The surface this antibody Fv covers combines an exposed β-strand, the loops beside it and the C-terminal tail of its target, a dinitrogenase iron-molybdenum cofactor biosynthesis domain-containing protein from Arcticibacter. All structures and outcomes here come from a structural model: they are plausible predictions, unverified by measurement.

Target sequence: MIIGIAIQENVLYSRIHRQFGRCPWFAIYDSSSDELTYVKNAEQDSVKDAGLNVASMLIAEGVTKVVAGRFGILTADYLREQRVQMIIPLKDEMTLEGLLENINPARVSKQKL

Starting design: VH: QVQLVQSGAEVKKPGSSVKVSCKASGGSFRRLSISWVRQAPGQGLEWMGWIYPLNGETNYAQKFQGRVIITADESSNTAYMELNSLKSEDTAVYYCAKGFGKERVGGKIKPLLDFRIWGQGTMVTVSS VL: DIVLTQTPLSLPVSLGDQASISCRSSQSLLGSDGENNLHWYLQKPGQSPKLLIYKASNRYSGVPDRFSGSGSGTDFTLKISRVEAEDLGVYFCSQQTESGPATFGAGTKLELK

The two are predicted to dock like this:
Amino acid sequence: MIIGIAIQENVLYSRIHRQFGRCPWFAIYDSSSDELTYVKNAEQDSVKDAGLNVASMLIAEGVTKVVAGRFGILTADYLREQRVQMIIPLKDEMTLEGLLENINPARVSKQKL
Amino acid sequence: QVQLVQSGAEVKKPGSSVKVSCKASGGSFRRLSISWVRQAPGQGLEWMGWIYPLNGETNYAQKFQGRVIITADESSNTAYMELNSLKSEDTAVYYCAKGFGKERVGGKIKPLLDFRIWGQGTMVTVSS
Amino acid sequence: DIVLTQTPLSLPVSLGDQASISCRSSQSLLGSDGENNLHWYLQKPGQSPKLLIYKASNRYSGVPDRFSGSGSGTDFTLKISRVEAEDLGVYFCSQQTESGPATFGAGTKLELK
């Protein structure tokens, strides 16, 4: 399963970004391999169609679920047509790491140092 | 969960070569970025290079350029580190390791070298 | 290559002590993204290194909160608020810049008095 996540920073402690198309970074997470790719959003400052262009890029990466605080109407319609699930976190302060732990509980293990 | 399991200890003569294997499991091997790091007895850690198996791209520390060859075999989910023209100072534990993932800015890929997963290490002893 | 200088090289402690380990870089580790690319590891005898802190101040998952990292630019510190027996071993700092190889400090051995 590949998930695209709008984030503020390219680190695990990053907050989930409120706006899907205008976030500075995306995290593309492959839950089967626990592999994370931080992608700089080339559309962050685009005059037009930022959300649609980002959605298209993420779909080309194999993303089937996206996470952000909100989605524009045209972007949401496009994602729905492409059968990409839109997820809005219930907590305003959800971090990337917290989200990944919910998706893959095996990420967290207590280790003796 | 990704795990890295390495080949067993080796004893080599000066001037020979060694090839250490690192088998990855629990993930998509071709998209992993795998680094090699060594540690001489009683000494610190030394990064040797990385490979990105998807496209075979490698990057080597300048100290090892020309002597190290890092490869990947997608069919066996295994990365390899080959060190040629061995000398006694190459006696070390050799680790494979991976960080959290990678960054993409435009078309450029940069593996993260914040190593959260390590192989168990392979002792290579070079003696006459 | 960026040189990382750790001090002290040996740090004798009693259990329950606070411990502080310094890592100084020959060049700034502050990236253009505002993040410091400095990491901390613990290596116990006969084991592989284990990640403690990434990007100067962020605890890796499962690392106890008695560990903290601080610093920016060229000067970084790892602190242990109350040393426990499982904290004994050798601590390494490491760095990755955009243009150079990864490098490691020489290590600091945390040991009982």

Numbering is sequential along each chain. At the start, CDR-H3 pairs backbone to backbone with target L36, Y38 and K40, while the light chain meets target L12, Y13 and the tail. Each trial is compared with the baseline, the best design so far.

The first trial is light-chain N58I, at a CDR-L2 asparagine that grazes target Y13. The mutation leaves the predicted interaction about the same and is not kept. Isoleucine packs against Y13, but the added nonpolar contact apparently counts for little.

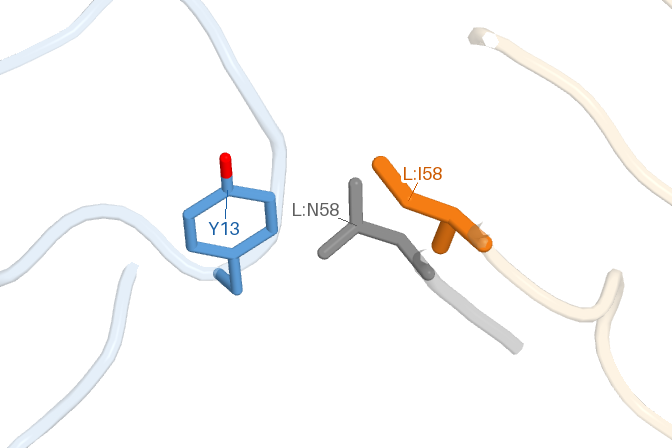
Light-chain N58I beside target Y13, with the old side chain gray, the new one orange and target residues blue. Dashes in these pictures mark polar contacts in a single prediction; the text follows the consensus of the predictions, so the two can differ.

Next comes heavy-chain F100L in CDR-H3, where phenylalanine only brushes target L12 and L36. The predicted outcome for binding is an improvement, and this becomes the baseline. Leucine packs against L12, perhaps fitting more easily than a rigid ring.

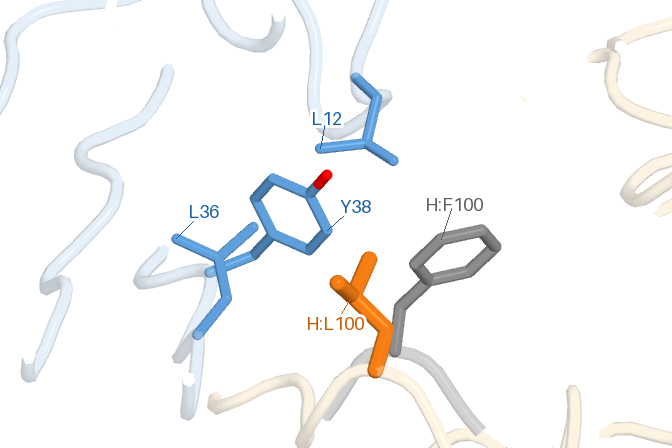
Heavy-chain F100L with target L12, L36 and Y38.

Heavy-chain K98L and light-chain Y54N replace a CDR-H3 lysine salt-bridged to target E35 and a framework tyrosine resting on target L12. Carrying both, the modelled complex appears far less stable than the baseline. The model cannot place this binder with confidence. Losing the charge pair, the aromatic packing or both could be responsible.

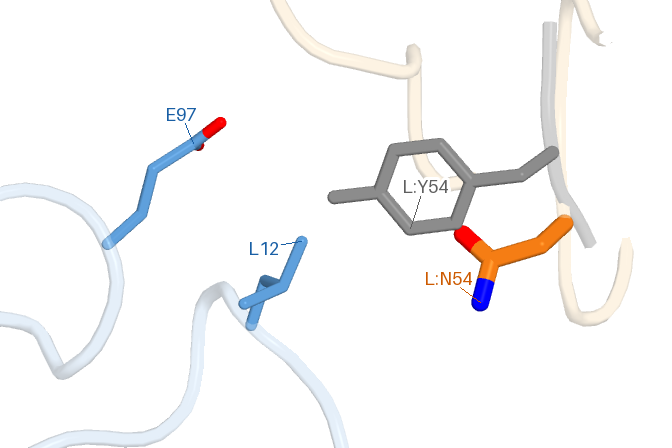
Light-chain Y54N with target L12 and E97.

Heavy-chain L32N changes a CDR-H1 leucine lying against target E35, while light-chain Y54F removes the hydroxyl from the tyrosine on target L12. According to the prediction, this variant binds worse than the baseline. The binder sits differently: asparagine hydrogen-bonds to target T37 and the L36 backbone, and phenylalanine merely skims target N10 and V11. Neither mutation can be blamed alone.

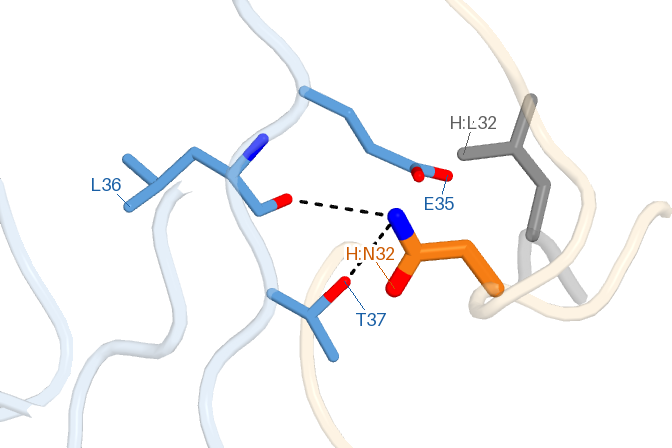
Heavy-chain L32N with target E35, L36 and T37, the old binder laid onto the new pose.

Heavy-chain L32S, tried alone, replaces the same leucine against target E35. The variant is expected to bind less strongly than the baseline. Serine hydrogen-bonds to E35, and the light chain gains bonds to target N10, but light-chain E35 loses its hold on target Y13. That distant loss may matter more than the local exchange.

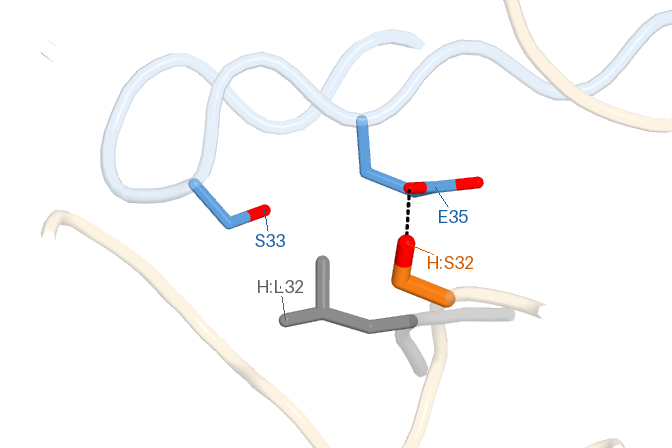
Heavy-chain L32S with target S33 and E35.

The next trial pairs heavy-chain R116K with light-chain E35K. The CDR-H3 arginine forms a salt bridge with target D34 but lies near the like charge of target R107; the CDR-L1 glutamate packs on target V11 and Y13 and hydrogen-bonds to the latter. The pair strengthens the predicted interaction and joins the baseline. Heavy-chain K116 gives up the bridge and remains near R107, while light-chain K35 forms a salt bridge with target E9. Light-chain D33 and Y54 also gain contacts along target N10 to L12. A positive charge plausibly suits this acidic loop, though the mutations are not separated here.

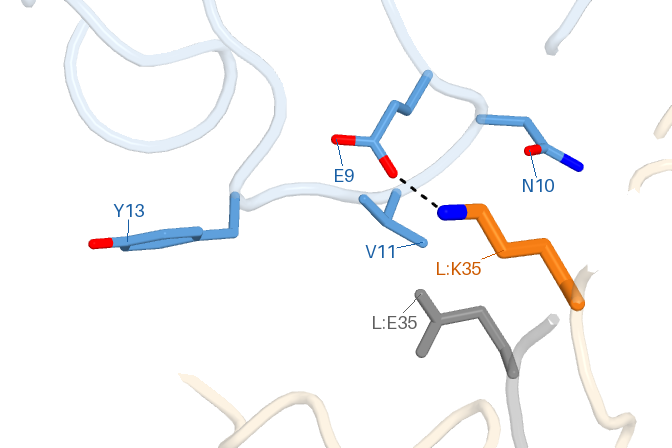
Light-chain E35K with target E9, N10, V11 and Y13.

Heavy-chain S28T and V105I enlarge a CDR-H1 serine against target S33 and a CDR-H3 valine against target W25 and K40. The computed outcome is essentially no change, so the baseline stands. Isoleucine keeps the valine's partners, while threonine makes only glancing contact with target D30 and S33. Opposing effects could be cancelling.

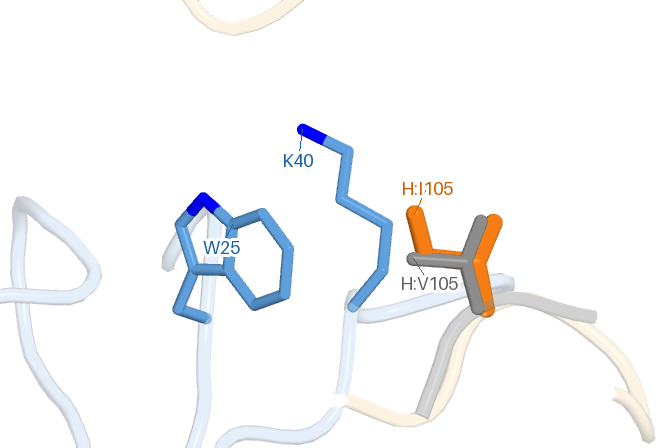
Heavy-chain V105I with target W25 and K40.

Heavy-chain V105I, at the valine on target W25 and K40, is now combined with heavy-chain I109T, at a CDR-H3 position with no steady target contact. Carrying these, the modelled complex appears more stable, and both enter the baseline. Isoleucine packs on the same residues, threonine makes no lasting contact, and heavy-chain K102 loses its salt bridge to target E35. The contacts do not explain the gain, and neither mutation is tested alone.

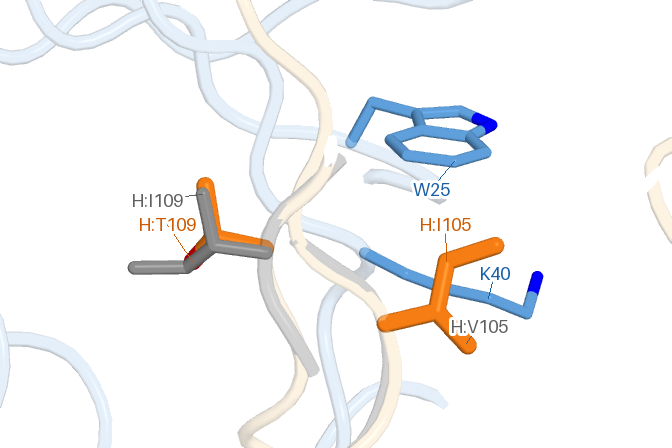
Heavy-chain V105I and I109T, with target W25 and K40.

Heavy-chain S28T returns alongside heavy-chain L100F. The serine packs on target S33, and the leucine by now only grazes target L12 and L36. According to the prediction, the variant binds worse than the baseline. Threonine hydrogen-bonds to target D30 and S32, and phenylalanine packs on L12 and makes a backbone bond to L36, but light-chain S61 loses its bond to target E97. The result agrees with the earlier preference for leucine, although packing on L12 cannot be the whole explanation and S28T may contribute.

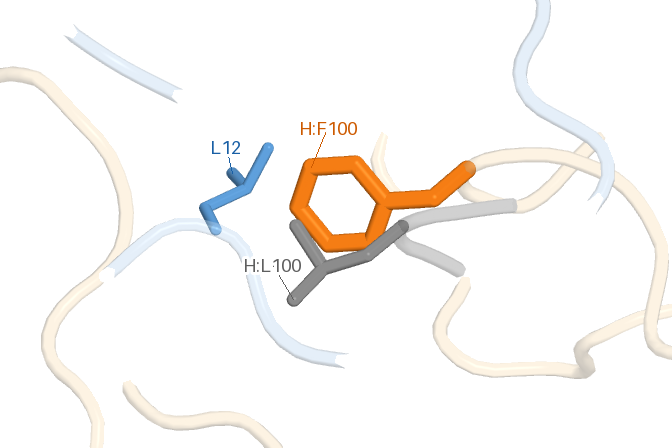
Heavy-chain L100F with target L12.

Heavy-chain G101V adds a side chain to a CDR-H3 glycine in slight contact with target L36. The variant is expected to bind far less strongly than the baseline. Valine packs on target Y38, while heavy-chain L112 loses that residue and heavy-chain E103 shifts from target W25 to Y38. Glycine probably provides the room or backbone freedom that lets its neighbours settle.

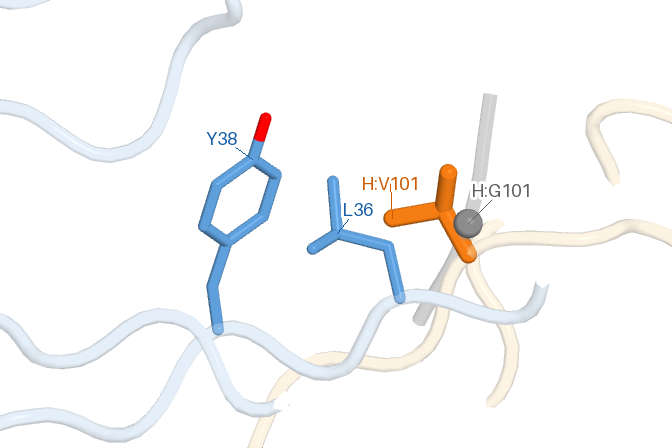
Heavy-chain G101V with target L36 and Y38.

Light-chain K55Q replaces a CDR-L2 lysine that hydrogen-bonds to the backbone of target N10. The mutation greatly weakens the predicted interaction. Glutamine only brushes target V11, and light-chain D33, K35 and Y54 lose contacts with target N10, E9 and V11, respectively. The lysine's reach and charge seem to hold this patch together.

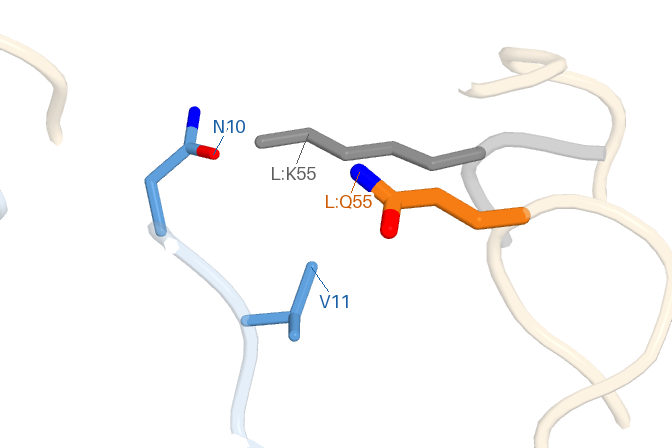
Light-chain K55Q with target N10 and V11.

Heavy-chain L32S is tried on the current baseline, where the leucine makes little contact with target E35. The predicted outcome for binding is about unchanged, and the mutation is not kept. Serine again hydrogen-bonds to E35, this time with no losses elsewhere. Its earlier cost thus seems to depend on the surrounding design.

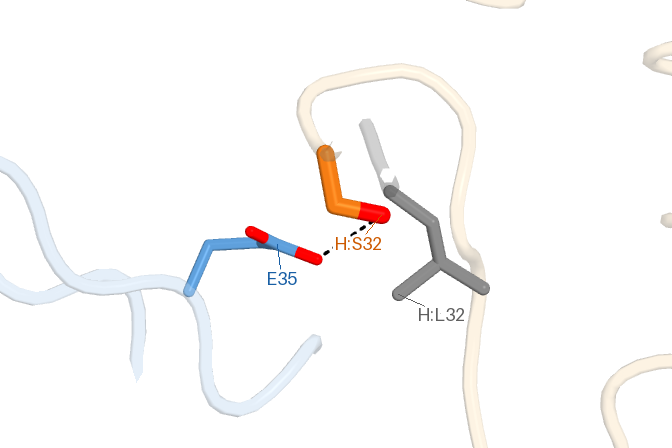
Heavy-chain L32S with target E35.

Light-chain Y60K changes a CDR-L2 tyrosine packed against Q111 in the target's tail. Carrying it, the modelled complex appears less stable than the baseline. Lysine hardly reaches Q111, and hydrogen bonds disappear between light-chain K50 and the target K112 backbone and between light-chain S61 and target E97. The ring likely helps position the tail.

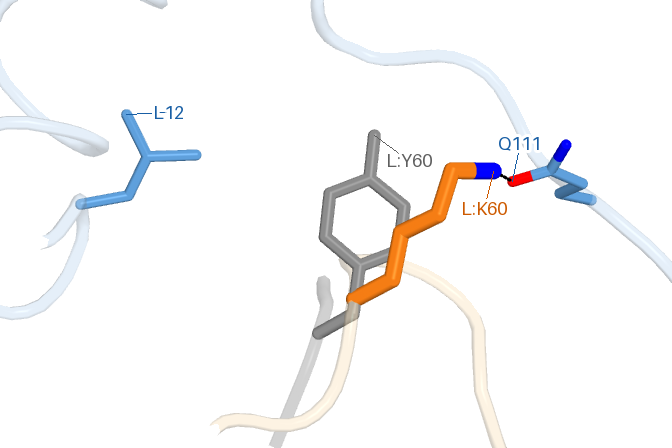
Light-chain Y60K with target L12 and Q111.

Heavy-chain L32S and K116R alter the leucine grazing target E35 and the lysine near target R107. According to the prediction, the variant binds about as well as the baseline, which stays. Serine bonds to E35, and arginine regains the bridge to target D34 while remaining close to R107. Since L32S alone is neutral on this baseline, the choice at heavy-chain 116 seems minor, pointing to light-chain E35K as the likelier source of the earlier gain.

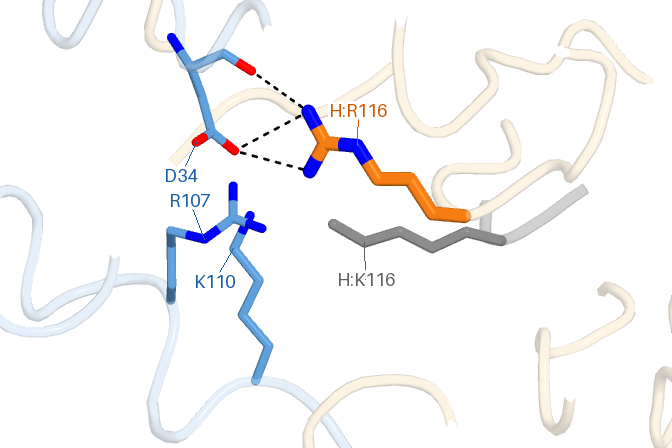
Heavy-chain K116R with target D34, R107 and K110.

Heavy-chain E103D shortens a CDR-H3 glutamate that hydrogen-bonds to target N10 and packs on target W25; light-chain N58D charges an asparagine now resting on target V11. The variant is expected to bind far less strongly than the baseline. Heavy-chain D103 keeps only faint contact with target N10, W25 and Y38, while light-chain D58 packs and hydrogen-bonds with target Y13. Lost reach, extra negative charge by an acidic loop, or both may explain the decline.

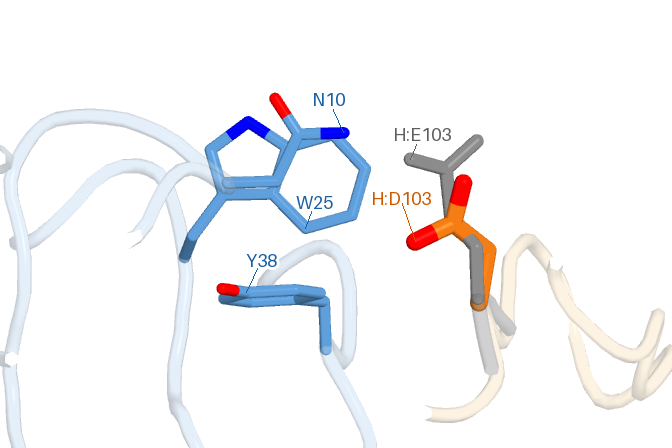
Heavy-chain E103D with target N10, W25 and Y38.

The best design overall carries heavy-chain F100L, V105I, I109T and R116K with light-chain E35K. It is predicted to bind far better than the start, with a confidently modelled interface.

Final design: VH: QVQLVQSGAEVKKPGSSVKVSCKASGGSFRRLSISWVRQAPGQGLEWMGWIYPLNGETNYAQKFQGRVIITADESSNTAYMELNSLKSEDTAVYYCAKGLGKERIGGKTKPLLDFKIWGQGTMVTVSS VL: DIVLTQTPLSLPVSLGDQASISCRSSQSLLGSDGKNNLHWYLQKPGQSPKLLIYKASNRYSGVPDRFSGSGSGTDFTLKISRVEAEDLGVYFCSQQTESGPATFGAGTKLELK

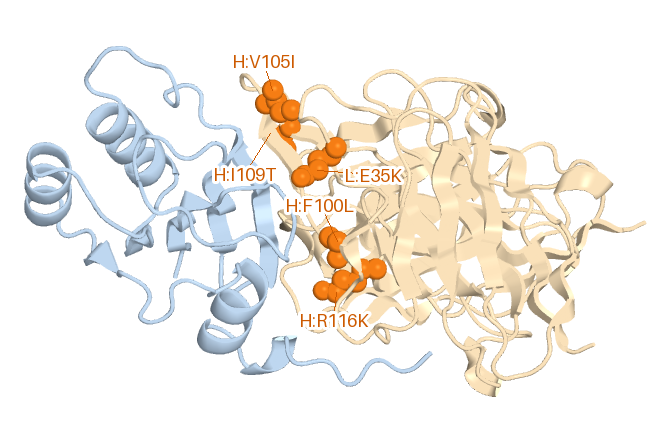
The final complex, with the target pale blue, the binder pale orange and side chains that differ from the start as orange spheres.

Along the target strand from L36 to K40, the predictions favor backbone pairing with heavy-chain K102 and R104, glycine at heavy-chain 101 and leucine at 100. The best design also sets heavy-chain K98 and R104 against target E35 and E61, and nonpolar heavy-chain I105 and L112 against target W25 and Y38. At the target loop from E9 to L12, they favor lysine at light-chain 55 and probably 35; light-chain Y54 and the full-length glutamate at heavy-chain 103 look worth keeping, though each is changed only in pairs. At the tail, they favor the ring of light-chain Y60 against target Q111, with light-chain framework residues holding target L113.

The predictions argue against bulk at heavy-chain 101 and against losing the light-chain 55 lysine or 60 ring. Extra hydrogen bonds from CDR-H1 bring no predicted gain in any variant tried.